The target was the sigma-B regulation protein RsbU, a phosphoserine phosphatase from Cohnella.

Target sequence: MSAPVTNDGYGGVSTVGRLLLMQDDLIQEADEAFCRLFGFTPHALTGIRFESILTRASQILYQLHFSPSLRLNGKVEEGRFTLKSGRAETVKIVVAAIAIQEGNEACYELLICQDR

Starting minibinder sequence: GSSSSDIKVYVKIKDENGILTLFIYYSKKGEPPKLYKEIKVKISIEELKEILDENSEYIEKYEIIQ

Backbone model:
């Protein structure tokens, strides 16, 4: 096997999860990697607010800076939060986000990984 | 990076019987603050101050109001 197997290949798993948020931060979509990484089923996430899966301190921080920055500037390169996982564990995460257009509606794409 | 730190956040905090209302104001550099949102949280004022102080690079200032 001479291809770049170590980059994308056999046995590899994504360490970055993706969420798609609608207006008011409702989760429209969570990809397979996000659900696997953080212990959710996709159905459990659709239609709830992203901040509801954060600890209370992180909910406050999200509302204070990350959310307004995303809405006003169209992107945030990095936010650090603590997630309440689907396994009832708290997990430190790093989030990047951009505003995108999905049809006629503005949406927010979040890329999320564990904070090491 | 300078781009993520160009935004200023101001917070006014009202304590009503152990429920804190946070009035969150947001401004771009060089513009007056504008009310963005208000949220209610049930945490101690001491815990809230700790959160705000630990994130002071984003929070321009906060004050407790009546």
């Amino acid at each position: 096997m001479s291809a770049p197997v170590t980059n994308d290949g056999y046995g590899g798993v994504s360490t970055v999860g993706r969420l798609l948020l609608m207006q008011d931060d409702l989760i429209q979509e969570a990809d397979e990697a996000f659900c696997r990484l953080f212990g959710f089923t996709p159905h459990a996430l659709t239609g709830i607010r992203f901040e509801s899966i954060l600890t209370r301190a992180s909910q406050i921080l999200y509302q204070l800076h990350f959310s307004p920055s995303l809405r006003l500037n169209g992107k945030v390169e990095e936010g650090r939060f603590t997630l309440k996982s689907g396994r009832a564990e708290t997990v430190k995460i790093v989030v990047a986000a951009i505003a995108i257009q999905e049809g006629n509606e503005a949406c927010y794409e979040l890329l999320i990984c564990q904070d090491r | 990076g300078s781009s993520s730190s160009d935004i200023k956040v101001y917070v006014k905090i009202k304590d009503e019987n152990g429920i804190l209302t946070l009035f969150i104001y947001y401004s771009k550099k060089g513009e007056p603050p504008k009310l963005y949102k208000e949220i209610k949280v049930k945490i101690s004022i001491e815990e809230l101050k700790e959160i705000l102080d630990e994130n002071s690079e984003y929070i321009e200032k906060y004050e407790i109001i009546q």

Every structure and outcome described here was predicted by a model, not measured by experiment.

The first mutant changed binder isoleucine 39 to arginine and lysine 42 to asparagine. Ile39 had packed against target Gln63, and the Lys42 backbone had hydrogen-bonded to target Arg56. The mutant ranked lower than the starting design, which remained the template. The model could not place it reliably. A charge at a packing position may have been costly, but the edits were not tested separately.

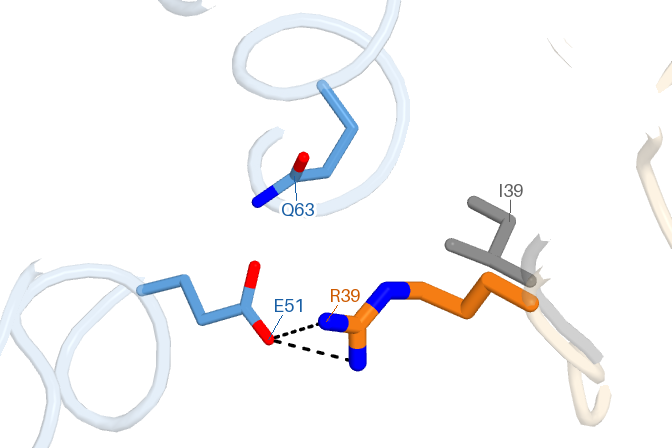
Isoleucine 39 to arginine near target Glu51 and Gln63, with the old side chain gray, the new one orange and target residues blue. Dashes in these pictures mark polar contacts in a single prediction; the text goes by what most predictions agree on, which may be fewer bonds.

Two edits in the same binder strand followed: tyrosine 36 to isoleucine and valine 41 to alanine. The old residues had touched target Pro68 and Ile60, respectively. Predicted binding was reduced. Ile36 still reached Pro68, but Ala41 made no lasting contact, and binder Ile7 lost target Ser69 and Asn73. The smaller side chains probably buried less nonpolar surface.

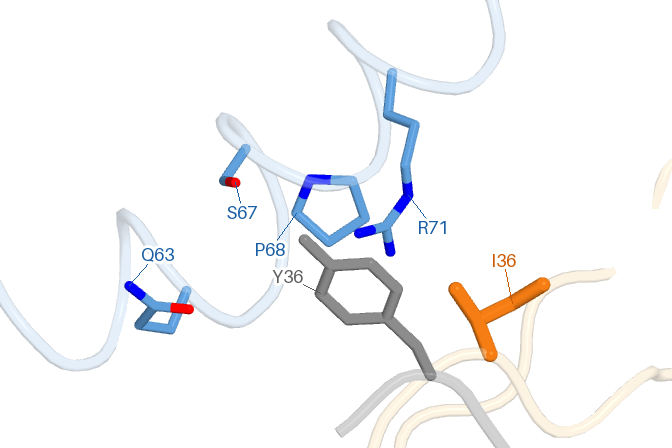
Tyrosine 36 to isoleucine near target Ser67, Pro68 and Arg71.

Next, binder isoleucine 43, a loop residue resting on target Arg56, was changed to valine. Predicted binding was essentially unchanged, and the template was kept. Val43 touched both Arg56 and target Ile60, suggesting that the missing carbon was dispensable.

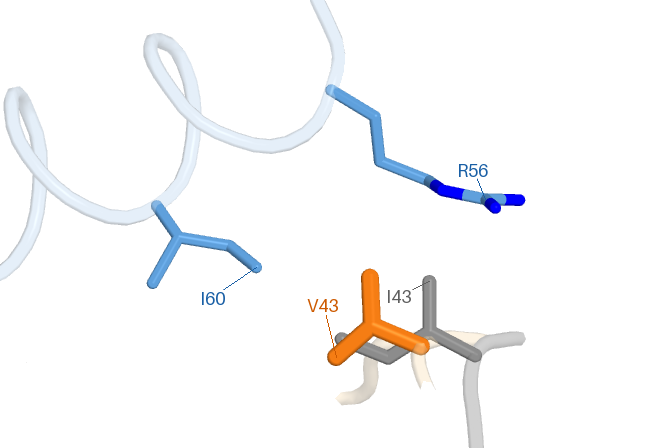
Isoleucine 43 to valine beside target Arg56 and Ile60.

Another mutant combined serine 4 to threonine with isoleucine 39 to leucine. Ser4 had grazed target His65, while Ile39 had lain against target Gln63. It ranked level with the template and was set aside. Thr4 had no persistent partner, and Leu39 preserved the Gln63 contact, as suited a side chain of equal size and similar chemistry.

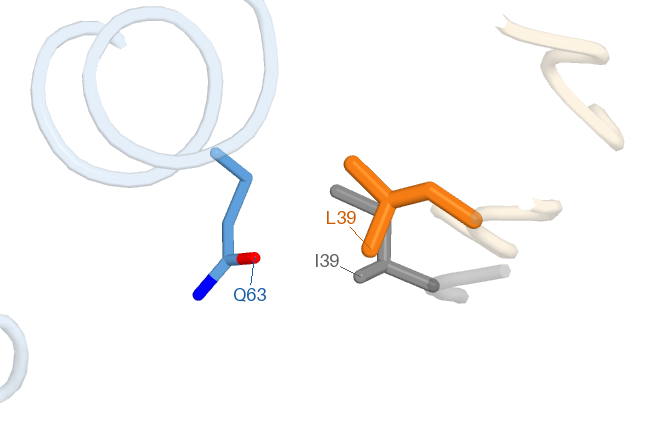
Isoleucine 39 to leucine beside target Gln63.

Binder isoleucine 7 was then changed to proline, and isoleucine 51 to phenylalanine. Ile7 had packed against target Ser69 and Asn73, and Ile51 against target Ala57 and Leu61. The pair was predicted to destabilize the complex. Pro7 touched target Pro68, Ser69 and Leu72, while Phe51 retained only Ala57. Proline, lacking a backbone NH, may have disturbed its strand, or the aromatic ring may have fitted poorly beside Leu61.

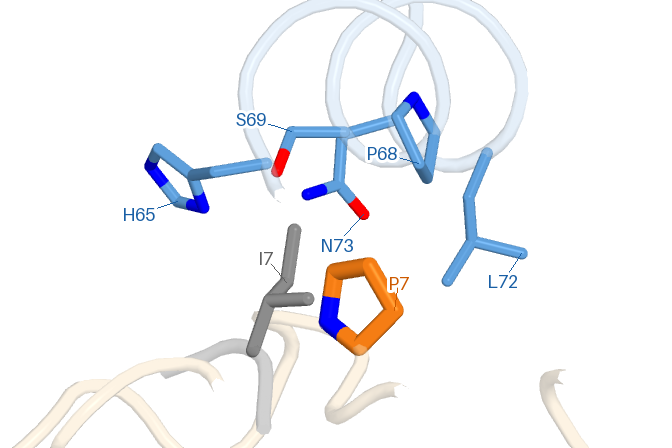
Isoleucine 7 to proline near target Pro68, Ser69, Leu72 and Asn73.

Three edits came together: lysine 42 to alanine, isoleucine 43 to tyrosine and isoleucine 51 to glutamate. The first two positions had contacted target Arg56, and the third target Ala57 and Leu61. By the model, this mutant was less likely to bind, and its position on the target was uncertain. Burying a carboxylate against nonpolar residues was a plausible cause, though the other edits could have contributed.

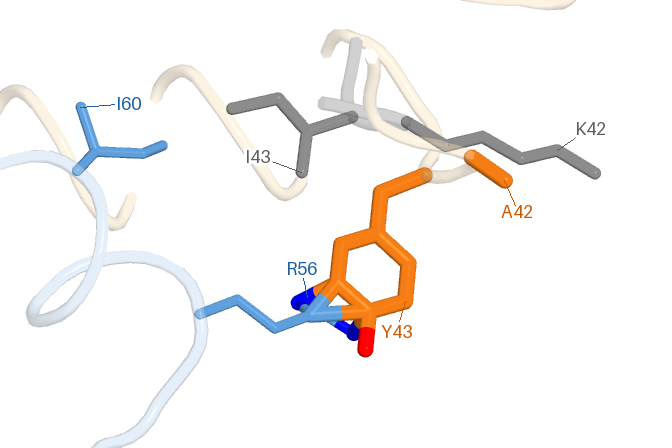
Isoleucine 43 to tyrosine and lysine 42 to alanine near target Arg56 and Ile60.

At the binder's C-terminus, glutamine 66, which had no regular contact with the target, was changed to asparagine. The ranking hardly moved, and the edit was dropped. Asn66 also stayed clear of the target, so shortening the side chain probably mattered little.

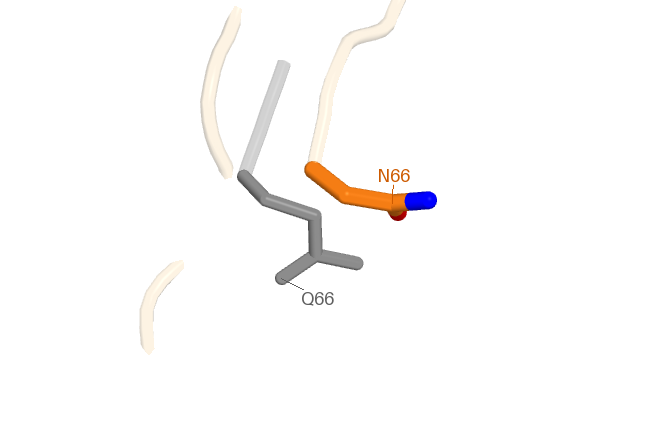
Glutamine 66 to asparagine, with no target residue close enough to draw.

Changing binder isoleucine 39 to methionine again altered the partner of target Gln63. The mutant was expected to bind about as well as the template, which stayed in place. Met39 reached target Ile60 as well as Gln63. Together with the leucine mutant, this suggested that the site accepted nonpolar side chains of several shapes.

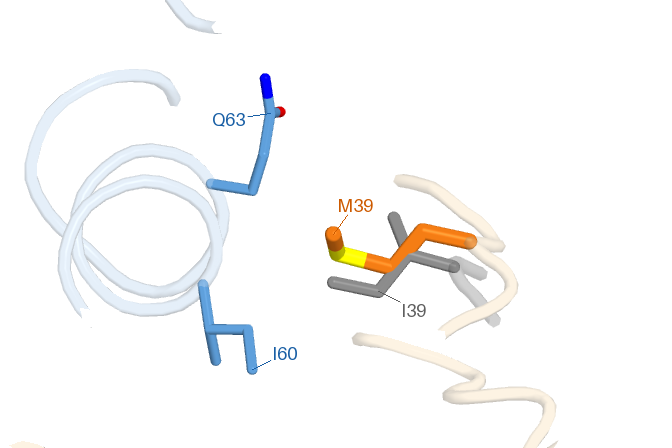
Isoleucine 39 to methionine beside target Ile60 and Gln63.

The following mutant changed serine 4 to leucine, tyrosine 26 to leucine and lysine 42 to arginine. Ser4 had brushed target His65, Tyr26 had covered target Pro68 and Leu72, and the Lys42 backbone had bonded to target Arg56. It ranked higher and became the template. Leu4 found no steady partner, Leu26 kept only Pro68, and Arg42 preserved the backbone bond. Binder Ile7 shifted from target Asn73 to Leu72, but so had it in the neutral methionine mutant. The contacts therefore did not explain the gain.

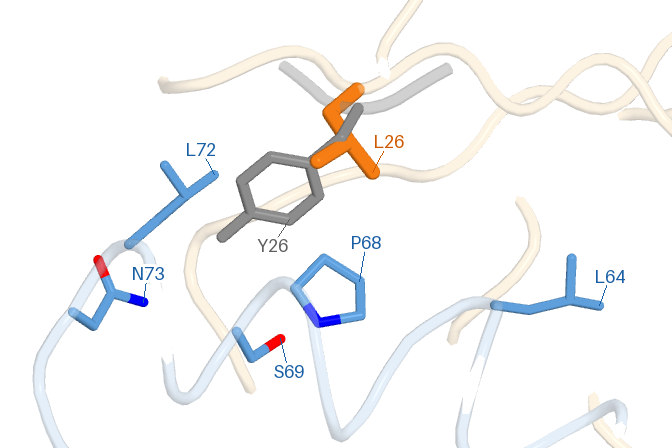
Tyrosine 26 to leucine near target Leu64, Pro68 and Leu72.

On this template, serine 5 was changed to lysine and serine 56 to proline. Both lay in binder loops, where Ser5 had only skimmed target Asn73 and Ser56 had no consistent contact. Predicted binding was improved, and both edits were carried forward. Neither new residue engaged the target steadily, but the binder's Ile7 backbone gained a hydrogen bond to target His65, and its Tyr58 now packed against target Leu61. The benefit was probably indirect, perhaps through proline stiffening the loop that held Tyr58.

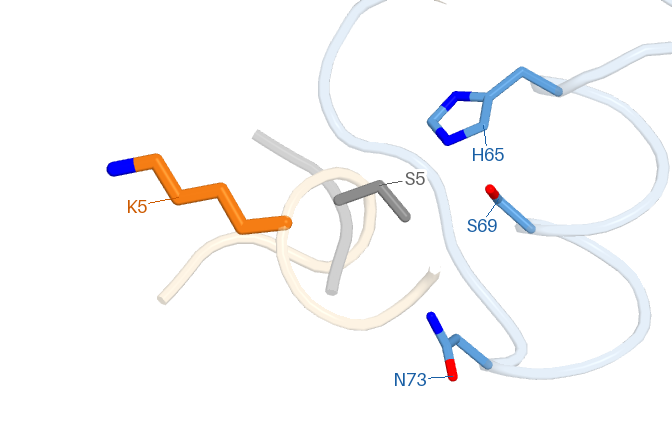
Serine 5 to lysine near target His65, Ser69 and Asn73.

Leucine 4 to methionine was then joined by isoleucine 7 to phenylalanine and arginine 42 to valine. Leu4 had lacked a stable partner, Ile7 had bonded to target His65 and touched target Ser69 and Leu72, and Arg42 had bonded to target Arg56. Predicted binding stayed about the same, so none was kept. Met4 gained packing and a backbone bond with target Asn73, while Phe7 retained only Ser69, possibly an even trade. Val42 kept the Arg56 bond, which ran through the binder's main chain.

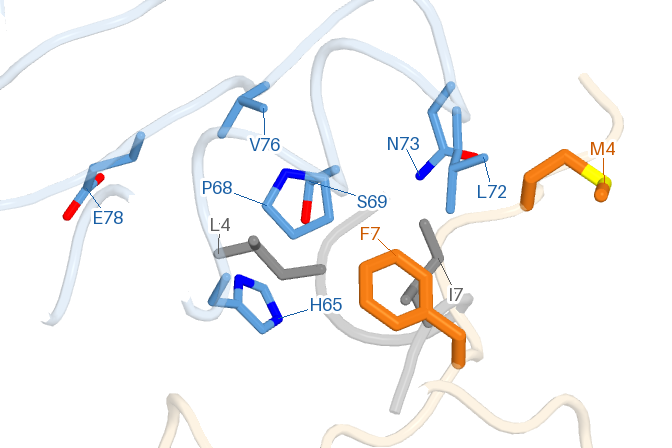
Isoleucine 7 to phenylalanine and leucine 4 to methionine near target His65, Ser69, Leu72 and Asn73.

Another pairing was leucine 4 to asparagine with isoleucine 51 to leucine. Leu4 had made no sustained contact, whereas Ile51 had rested on target Ala57 and Leu61. The mutant ranked alongside the template and did not replace it. Asn4 remained unengaged, and Leu51 added target Ile60 to the existing contacts, although binder Ile7 lost its bond to target His65. Leucine apparently suited this nonpolar patch about as well as isoleucine.

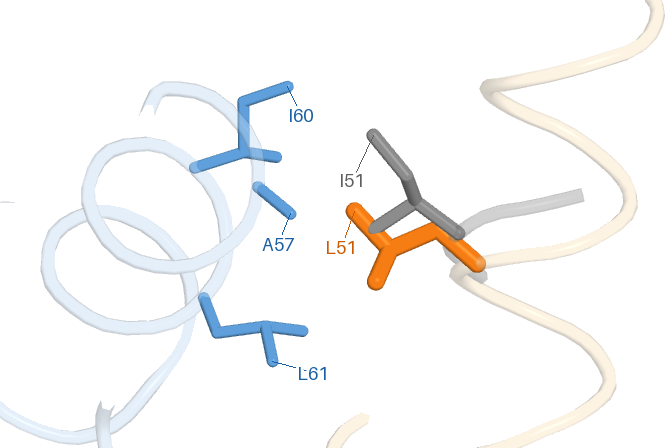
Isoleucine 51 to leucine beside target Ala57, Ile60 and Leu61.

Binder tyrosine 36, which lay against target Pro68, was changed to phenylalanine. The edit was predicted to leave the complex about as stable and was not retained. Phe36 touched target Pro68, Arg71 and Leu72, and the binder's N-terminal loop gained contacts too. The hydroxyl seemed unnecessary, and the extra contacts brought no clear benefit.

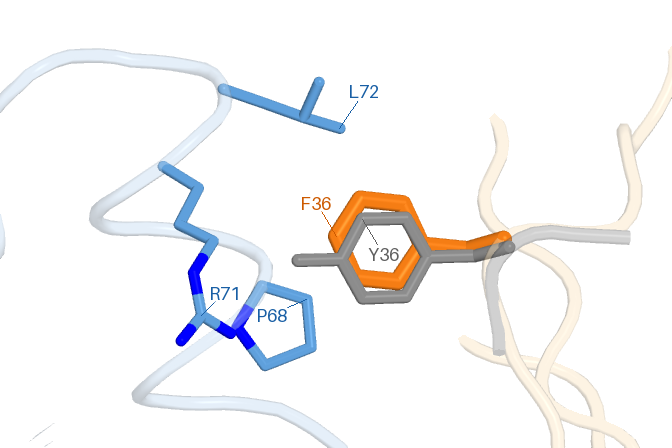
Tyrosine 36 to phenylalanine beside target Pro68, Arg71 and Leu72.

The next mutant changed leucine 48 to glutamate, isoleucine 51 to valine and tyrosine 58 to arginine. Leu48 had packed against target Ile60, and Ile51 against target Ala57 and Leu61. Tyr58 had touched target Leu61, His65 and Phe81 and hydrogen-bonded to the backbone of target Arg80. This mutant was expected to be a much weaker binder, and no dependable arrangement of the complex emerged. Placing two charges on a largely hydrophobic face while shrinking a third side chain probably undermined the packing, though no single edit could be blamed.

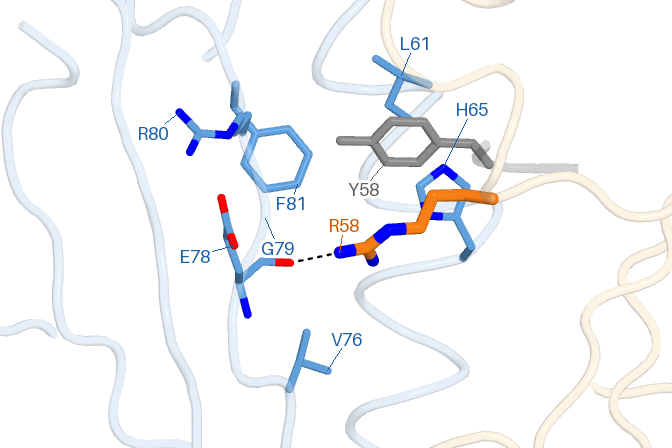
Tyrosine 58 to arginine near target Leu61, His65, Arg80 and Phe81.

Binder isoleucine 24, a strand residue packed against target Leu64, was changed to asparagine. This edit was predicted to stabilize the complex, and the mutant became the template. Asn24 still touched Leu64 and also hydrogen-bonded to its backbone. Binder Leu22 and Ile39 gained contacts with Leu64, and the binder's Leu4 backbone bonded to target His65. The small amide likely paid for its burial by finding a main-chain partner, while letting nonpolar neighbors close in.

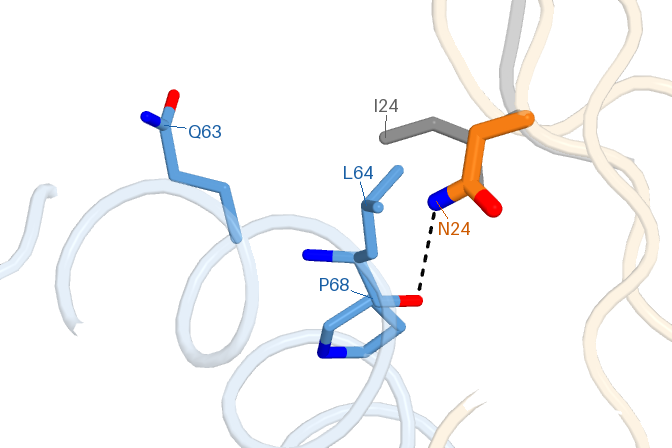
Isoleucine 24 to asparagine beside target Gln63, Leu64 and Pro68.

Asparagine 17, in a binder loop with no steady target contact, was changed to aspartate. The model found the mutant about equally likely to bind, and the template stood. Asp17 was likewise unengaged, so its charge probably had little to act on.

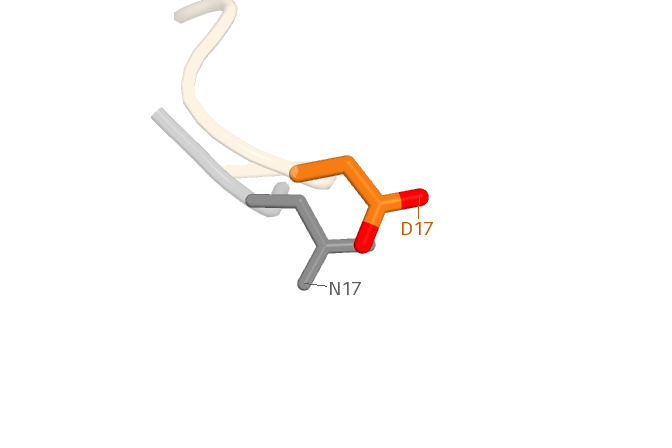
Asparagine 17 to aspartate, with no target residue within drawing range.

A further mutant combined arginine 42 to glutamine, isoleucine 51 to leucine and asparagine 55 to arginine. Arg42 had bonded to target Arg56, Ile51 had touched target Ala57 and Leu61, and Asn55 had also touched Leu61. It ranked lower and was discarded. Leu51 again added target Ile60, and Arg55 bonded to the backbone of target Arg80. However, Gln42 scarcely reached Arg56, binder Tyr58 lost its backbone bond to target His65, and binder Leu4 lost target Val76. Since Leu51 had been tolerated earlier, the other two edits were the likelier causes.

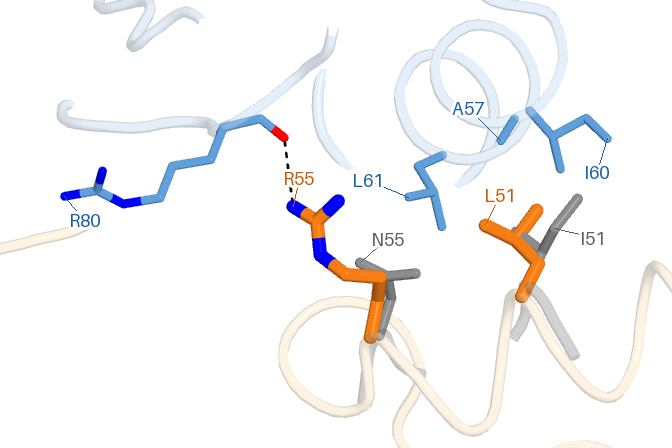
Isoleucine 51 to leucine and asparagine 55 to arginine near target Ala57, Ile60, Leu61 and Arg80.

The best design was thus the Asn24 mutant, which also carried Leu4, Lys5, Leu26, Arg42 and Pro56. It ranked far higher than the starting design, and its interface was modelled with confidence.

Final sequence: GSSLKDIKVYVKIKDENGILTLFNYLSKKGEPPKLYKEIKVRISIEELKEILDENPEYIEKYEIIQ

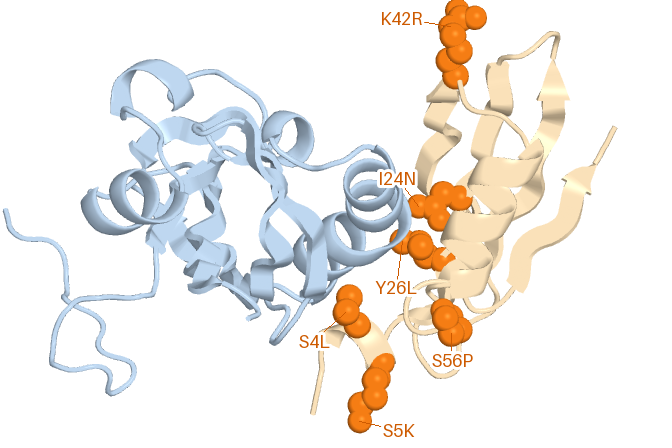
The final complex, with the target pale blue, the binder pale orange and side chains that differ from the start shown as orange spheres.

The predictions favored a mostly nonpolar surface covering the target's helical stretch from Arg56 to Leu72. Target Ala57, Ile60 and Leu61 were served by aliphatic side chains at binder positions 41, 48 and 51, and target Pro68 by Leu26 and an aromatic ring at 36. Target Leu64 was surrounded by binder Val9, Val11, Leu22, Ile39 and Ile59, with Asn24 bonding to its backbone. The main chain of binder residues 4, 7 and 58 bonded to target His65, and that of residue 42 to target Arg56, while the Tyr58 side chain reached target Arg80 and Phe81.

Conservative nonpolar edits were tolerated at binder positions 36, 39, 43 and 51. The predictions disfavored mutants with charges at 39, 48, 51 or 58, proline at 7 with phenylalanine at 51, or smaller residues at both 36 and 41, although all these edits were tested only in combination. A polar side chain within the interface was favored where it found a hydrogen-bond partner and preserved the packing around it.